# Editing a minibinder against a Rho N-terminal domain-containing protein

A single tyrosine, set on a strand, is the only aromatic residue in the site we are looking at. The rest is a mix of polar loops, strands and a helix with a small hydrophobic face. They belong to our target, a Rho termination factor N-terminal domain-containing protein from Bacillota.

Here is the target: MAFIYNIKNKVMTECLNKDVIKICEKDPLNYLVSDKLDELKSKITETNEINGADDANTGIKTPLSKMKLEDLKTLAEKIGITADGLTRDELIKIIKDSRGD

And here is the starting minibinder, 94 residues long: SLMMNQRILRRSRRRMRRAEREFAMMEGPTRREEMVFNLAENAFNMAEPYVRAMENKVRGGERYSRRTQREFMQQVRLFMRKYREFRRLFRARN

Modelled complex:
Amino acid sequence: MAFIYNIKNKVMTECLNKDVIKICEKDPLNYLVSDKLDELKSKITETNEINGADDANTGIKTPLSKMKLEDLKTLAEKIGITADGLTRDELIKIIKDSRGD
Amino acid sequence: SLMMNQRILRRSRRRMRRAEREFAMMEGPTRREEMVFNLAENAFNMAEPYVRAMENKVRGGERYSRRTQREFMQQVRLFMRKYREFRRLFRARN
Repeated sequence: MAFIYNIKNKVMTECLNKDVIKICEKDPLNYLVSDKLDELKSKITETNEINGADDANTGIKTPLSKMKLEDLKTLAEKIGITADGLTRDELIKIIKDSRGD
Repeated sequence: SLMMNQRILRRSRRRMRRAEREFAMMEGPTRREEMVFNLAENAFNMAEPYVRAMENKVRGGERYSRRTQREFMQQVRLFMRKYREFRRLFRARN
């Protein structure tokens, strides 16, 4: 049995099929694999440190409407939008327009 | 057959991509909507390497087991159940 983490969509699953485990082990660009959950969590943390700063995105797709105002302001500033004096709804609209949503 | 499994995976991938676009369009998804989307995503995520494992066996001149085929189809069926449930939730918003 092994734990398999998909790097692209940040989904972790348990797997009992050794042939599937082998395929995932041979594809480290897409999967992190370990038979120990603690070891896999360490690998995930290390991978996130390498990739997360460049992506600036979460692996969990949190809709803008569920984000806290402070987080929306941080996202807006990151993409070059001045957040001063804007309401939560205005921030959401501007961020969506900027991303091409 | 491997060809049939590859076809099933391609259809599932197109459906998963549709669900991803629709989920990204949702403002304020409920806990249930998030959970159903994640369960569909998990099932598709596991179905993909099953087909790769089958391809590897066939390329090596071997047959993949009936257990591997059964487990692949279990992931496909789970994906389809959660995908259809997600589609119902998405349509109910619109």

The binder lays its second helix across the site, with its third helix alongside. All structures and binding outcomes here are computed rather than measured. Each round edits the best design so far, which we call the reference.

Round 1. K57R/Q75Y probably improves binding. On binder helix 2, arginine keeps the salt bridge that lysine makes with target D19. On helix 3, glutamine 75 has no lasting contact, while tyrosine just reaches target T13. Either edit could be responsible, and both go forward.

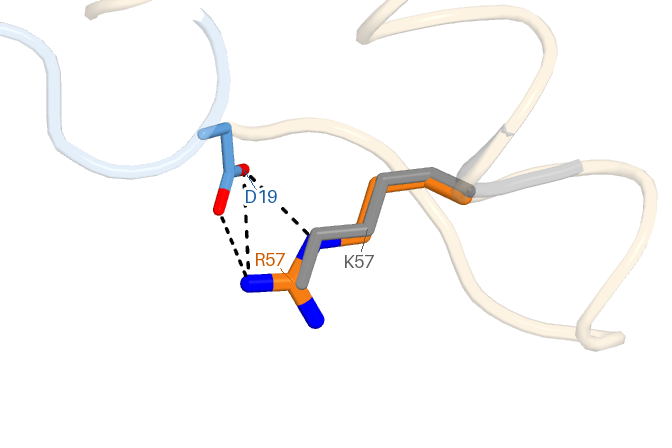
K57R beside target D19, with the old side chain gray, the new one orange and target residues blue. In every panel, a dashed line is a polar contact in that particular model; the discussion ignores those that don't recur across predictions.

Round 2. In the E41D/R67A variant, predicted recognition of the target is greatly improved over the reference. Glutamate 41, on helix 2, simply rests against target N9. Aspartate, one carbon shorter, adds a hydrogen bond to N9 and a salt bridge to K8 in the same loop. On helix 3, alanine 67 gives up a glancing contact with target L16. The binder resettles, bringing its L39 onto target V11 and its Y75 onto target T13. The new polar contacts suggest that aspartate suits this loop, though the round cannot separate the edits. We keep both.

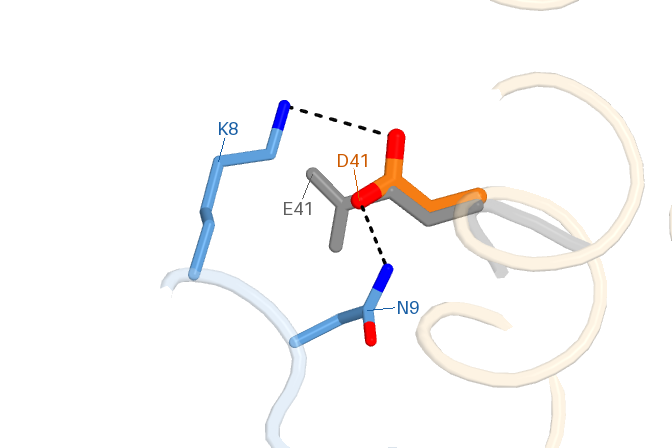
E41D with target K8 and N9.

Round 3. L39I/D41W against the reference: a large predicted advantage to the reference. Isoleucine 39, on helix 2, loses leucine's contact with target V11. Tryptophan still lies against target N9, but makes neither the hydrogen bond nor the salt bridge. The pose moves, and binder N38 and N42 lose their packing on N9. Both edits remove contacts, so either may be costly.

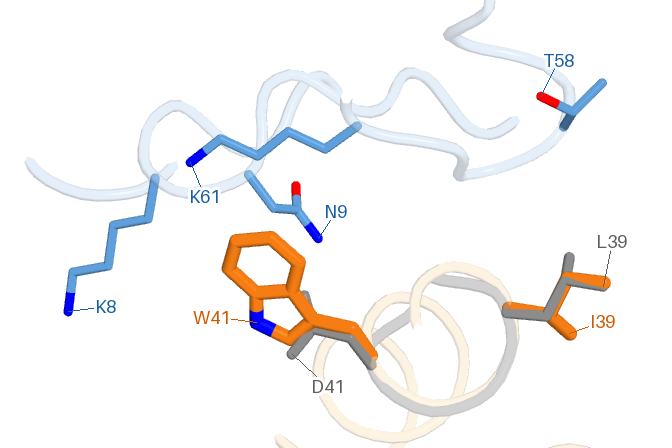
D41W and L39I with target K8, N9, T58 and K61.

Round 4. Modelling places N38S/D41N far below the reference. Serine 38, on helix 2, loses the asparagine's contact with target N9. At position 41, asparagine keeps aspartate's size without its charge, and only grazes N9. Binder L39 also leaves target V11 as the pose shifts. Shape alone seems insufficient at 41, although the serine may share the blame.

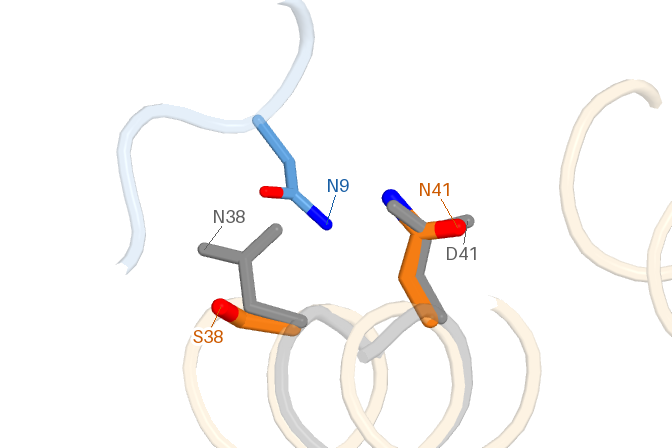
D41N and N38S around target N9.

Round 5. The pair N45Q/T68Y roughly matches the reference in predicted binding. Glutamine 45, on helix 2, retains a backbone hydrogen bond with target Y31 and adds a hydrogen bond to target N6. On helix 3, tyrosine 68 trades threonine's hydrogen bond to target N17 for one to D19, and lies against both. Meanwhile, binder A53 leaves D19 and binder E71 loses its bond to N17. Gains and losses may cancel, and the reference stays.

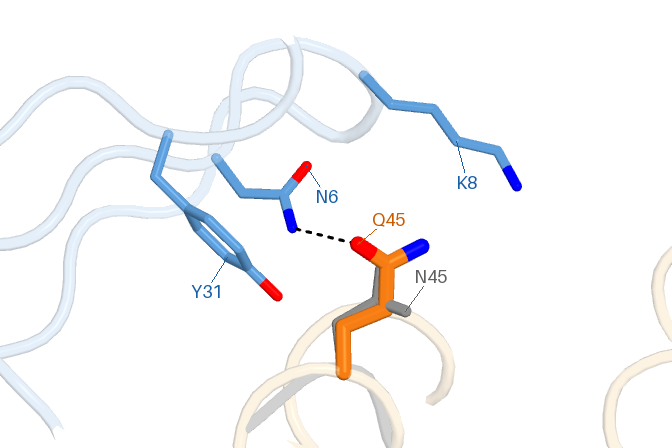
N45Q with target N6, K8 and Y31.

Round 6. N56H/Y75S is expected to impair binding severely. Histidine 56, on helix 2, sits more fully on target I23 than asparagine does, but serine 75 loses the tyrosine's contact with target T13. The binder shifts, its D41 loses the hydrogen bond to target N9, and its L39 leaves target V11. Perhaps the tyrosine braces the pose, but we cannot rule out harm from the histidine.

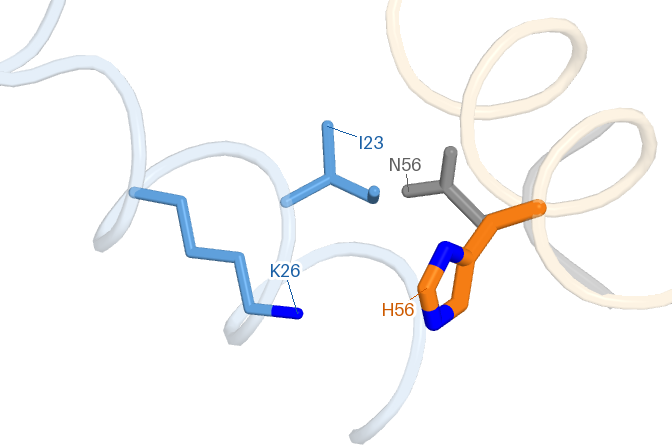
N56H with target I23 and K26.

Round 7. In the M46L variant, modelled recognition is poorer than in the reference. Methionine, in the middle of helix 2, reaches target I4 and T13, whereas leucine reaches only T13. The pose shifts, breaking the salt bridge from binder D41 to target K8 and the packing of binder N38 and L39. This is a single edit, so the cost belongs to position 46, where a longer, flexible chain seems to fit better than a branched one.

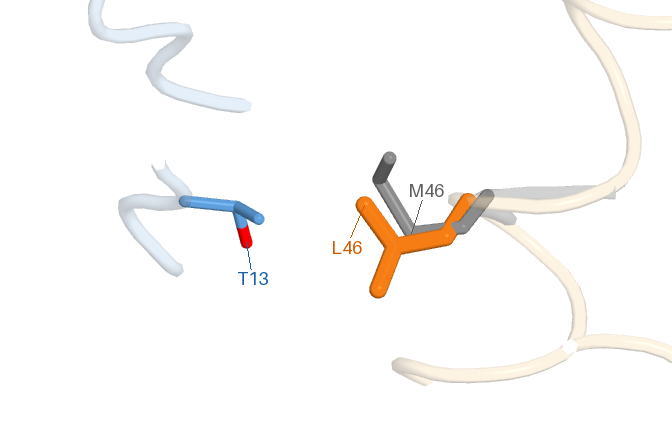
M46L beside target T13.

Round 8. L39K/R52F versus the reference: the predicted advantage goes to the reference. Lysine 39 only brushes target V11, a hydrophobic side chain on which leucine sits well. Farther along helix 2, phenylalanine 52 rests on target I23, as arginine does. The weakened V11 contact is a plausible cause, though it is not isolated.

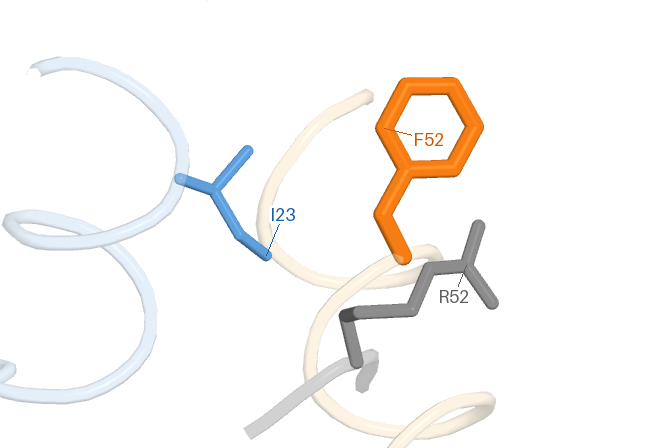
R52F beside target I23.

Round 9. The computation puts D41L far below the reference. Leucine still touches target N9, but its hydrocarbon side chain can neither hydrogen-bond to it nor pair with target K8. The binder moves, its N38 and N42 come off N9, and its L39 comes off target V11. Now we see position 41 on its own, and we can infer that aspartate helps seat this whole stretch of helix.

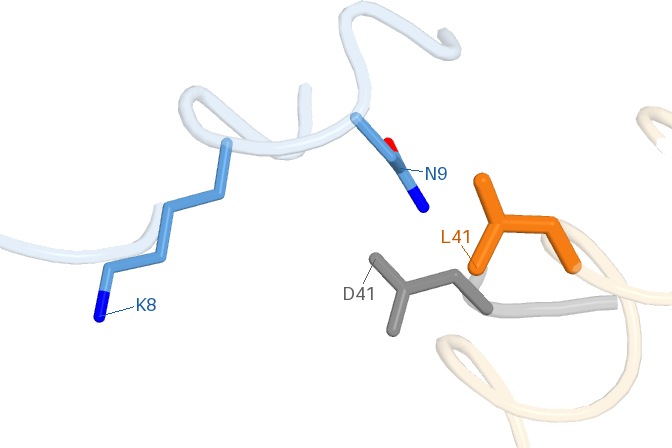
D41L with target K8 and N9.

Round 10. The pair N38L/Y50I is predicted to underperform the reference by a wide margin. In the reference, binder N38 meets target N9, and the ring of binder Y50, also on helix 2, spans target N17 and V20. Aliphatic replacements may suit these partly polar surroundings poorly. However, the variant cannot be placed reliably on the target, so we have no new contacts to explain the result.

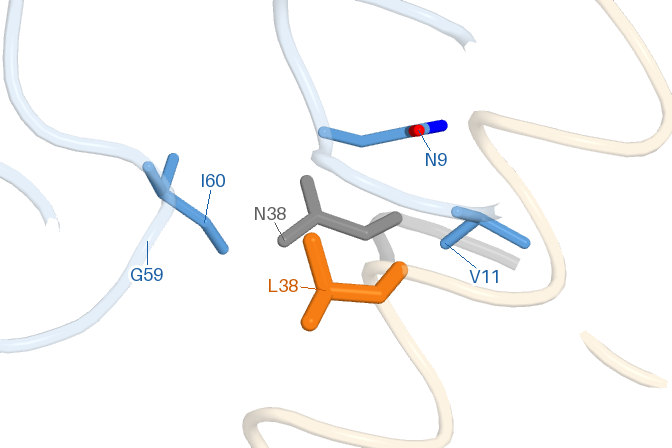
N38L with target N9, V11, G59 and I60.

Round 11. D41L/E71V is expected to weaken binding sharply. It removes two binder carboxylates: D41, which engages target K8 and N9, and E71 on helix 3, which hydrogen-bonds to target N17. No trustworthy complex emerges. Since D41L alone already causes a large predicted drop, we learn little about the valine.

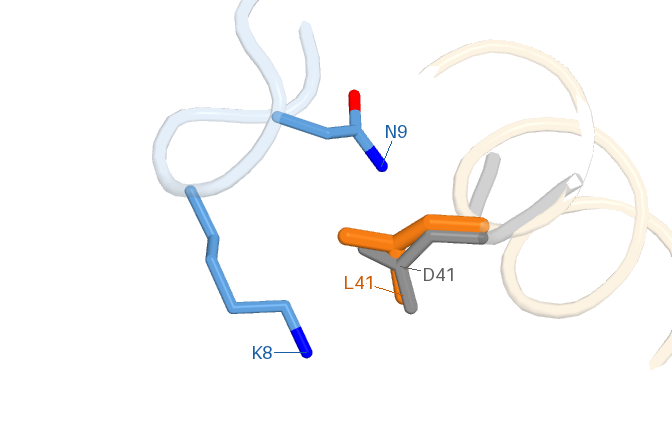
D41L with target K8 and N9, the variant laid onto the reference pose.

Round 12. In the E27R/D41E variant, computed recognition is far poorer than in the reference. Binder position 27, in a loop, has no stable target contact before or after. Glutamate 41 keeps the negative charge, yet loses the salt bridge to target K8 and only skims N9, while binder N38, L39 and N42 lose packing. Read alongside round 2, this suggests that side-chain length matters at 41, although an indirect effect of the loop edit remains possible.

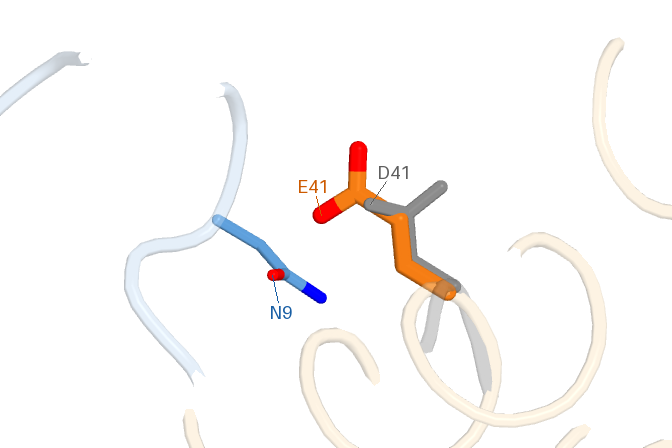
D41E beside target N9.

Round 13. N42E/Y50I against the reference: the prediction strongly favors the reference. Binder N42, on helix 2, normally nestles against target N9 and V11 and hydrogen-bonds to T13, a spot that may not accept a longer, charged side chain. Isoleucine 50 removes the ring that covers target N17 and V20. The variant's placement is too uncertain to read. Y50I is common to this round and round 10, which makes it a suspect, but it is never tested alone.

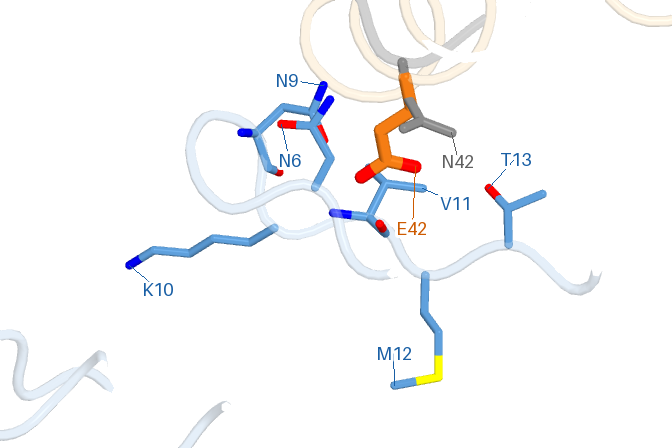
N42E with target N6, N9, V11 and T13, the variant laid onto the reference pose.

Round 14. Modelling places A53L below the reference. Alanine and leucine both lie against target D19 from helix 2, but with leucine present, binder P49 loses contact with target C24. The extra bulk may hold the two helices slightly apart, while offering little to a charged aspartate.

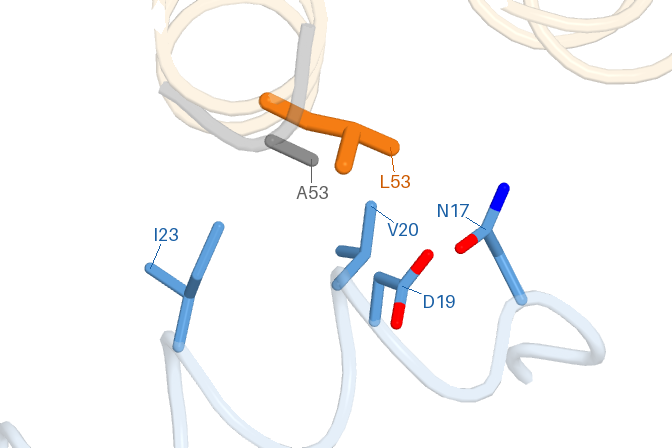
A53L with target N17, D19, V20 and I23.

Round 15. The single edit P49L outperforms the reference in predicted binding. Proline, within helix 2, touches target V20, I23 and C24. Leucine keeps V20 and C24 and exchanges I23 for Y31, the tyrosine we began with. It plausibly fills this hydrophobic patch better, and it is also a more natural helix residue. The gain comes despite the loss of three polar links, from binder D41, N45 and E71 to target K8, Y31 and N17 respectively. We carry the leucine forward.

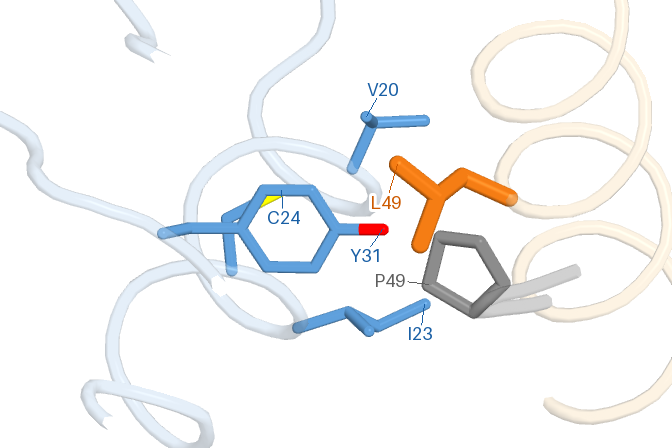
P49L with target V20, I23, C24 and Y31.

Round 16. A53L/Y75S is predicted to impair binding greatly relative to this new reference. Leucine 53 stays on target D19, and serine 75 loses target T13. As the pose shifts, binder L49 lifts off target C24 and Y31, and binder R52 off target I23. This echoes the lost contacts of rounds 6 and 14, so both edits may contribute, and we keep neither.

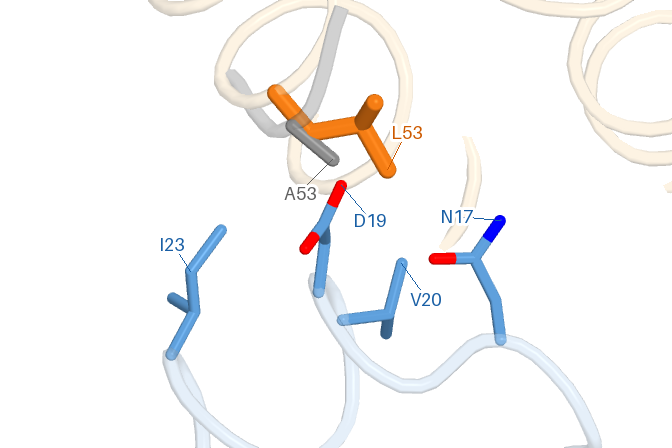
A53L among target N17, D19, V20 and I23.

The best design is therefore the one from round 15. It carries E41D/P49L/K57R/R67A/Q75Y, has a confidently modelled interface, and is predicted to bind far better than the start.

Here is its sequence: SLMMNQRILRRSRRRMRRAEREFAMMEGPTRREEMVFNLADNAFNMAELYVRAMENRVRGGERYSRATQREFMQYVRLFMRKYREFRRLFRARN

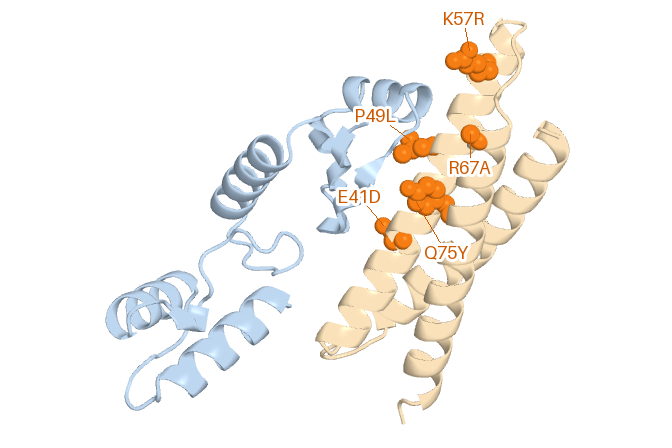
The whole final complex, with the target pale blue, the binder pale orange and side chains that differ from the start as orange spheres.

So what does this target want? At its N9 loop, the predictions favor aspartate at binder position 41, and every variant that replaces it fares far worse. Its hydrogen bond to target N9 survives in the best design, while the salt bridge to K8 appears dispensable. Nearby, binder N38, L39 and N42 cover target N9, V11 and T13, and a flexible M46 and an aromatic Y75 also meet T13.

Along the target helix, the predictions favor a hydrophobic leucine at binder position 49 and a small alanine at 53. Binder Y50 covers target N17 and V20, binder R52 rests on I23, binder R57 pairs with D19, and binder T68 hydrogen-bonds to N17.

The evidence is cleanest at positions 41, 46, 49 and 53, each edited alone. The predictions argue against a longer or uncharged residue at 41, and against leucine at 46 or 53. Less directly, through paired edits, they discourage giving up binder N38, L39, N42 or the tyrosines at 50 and 75.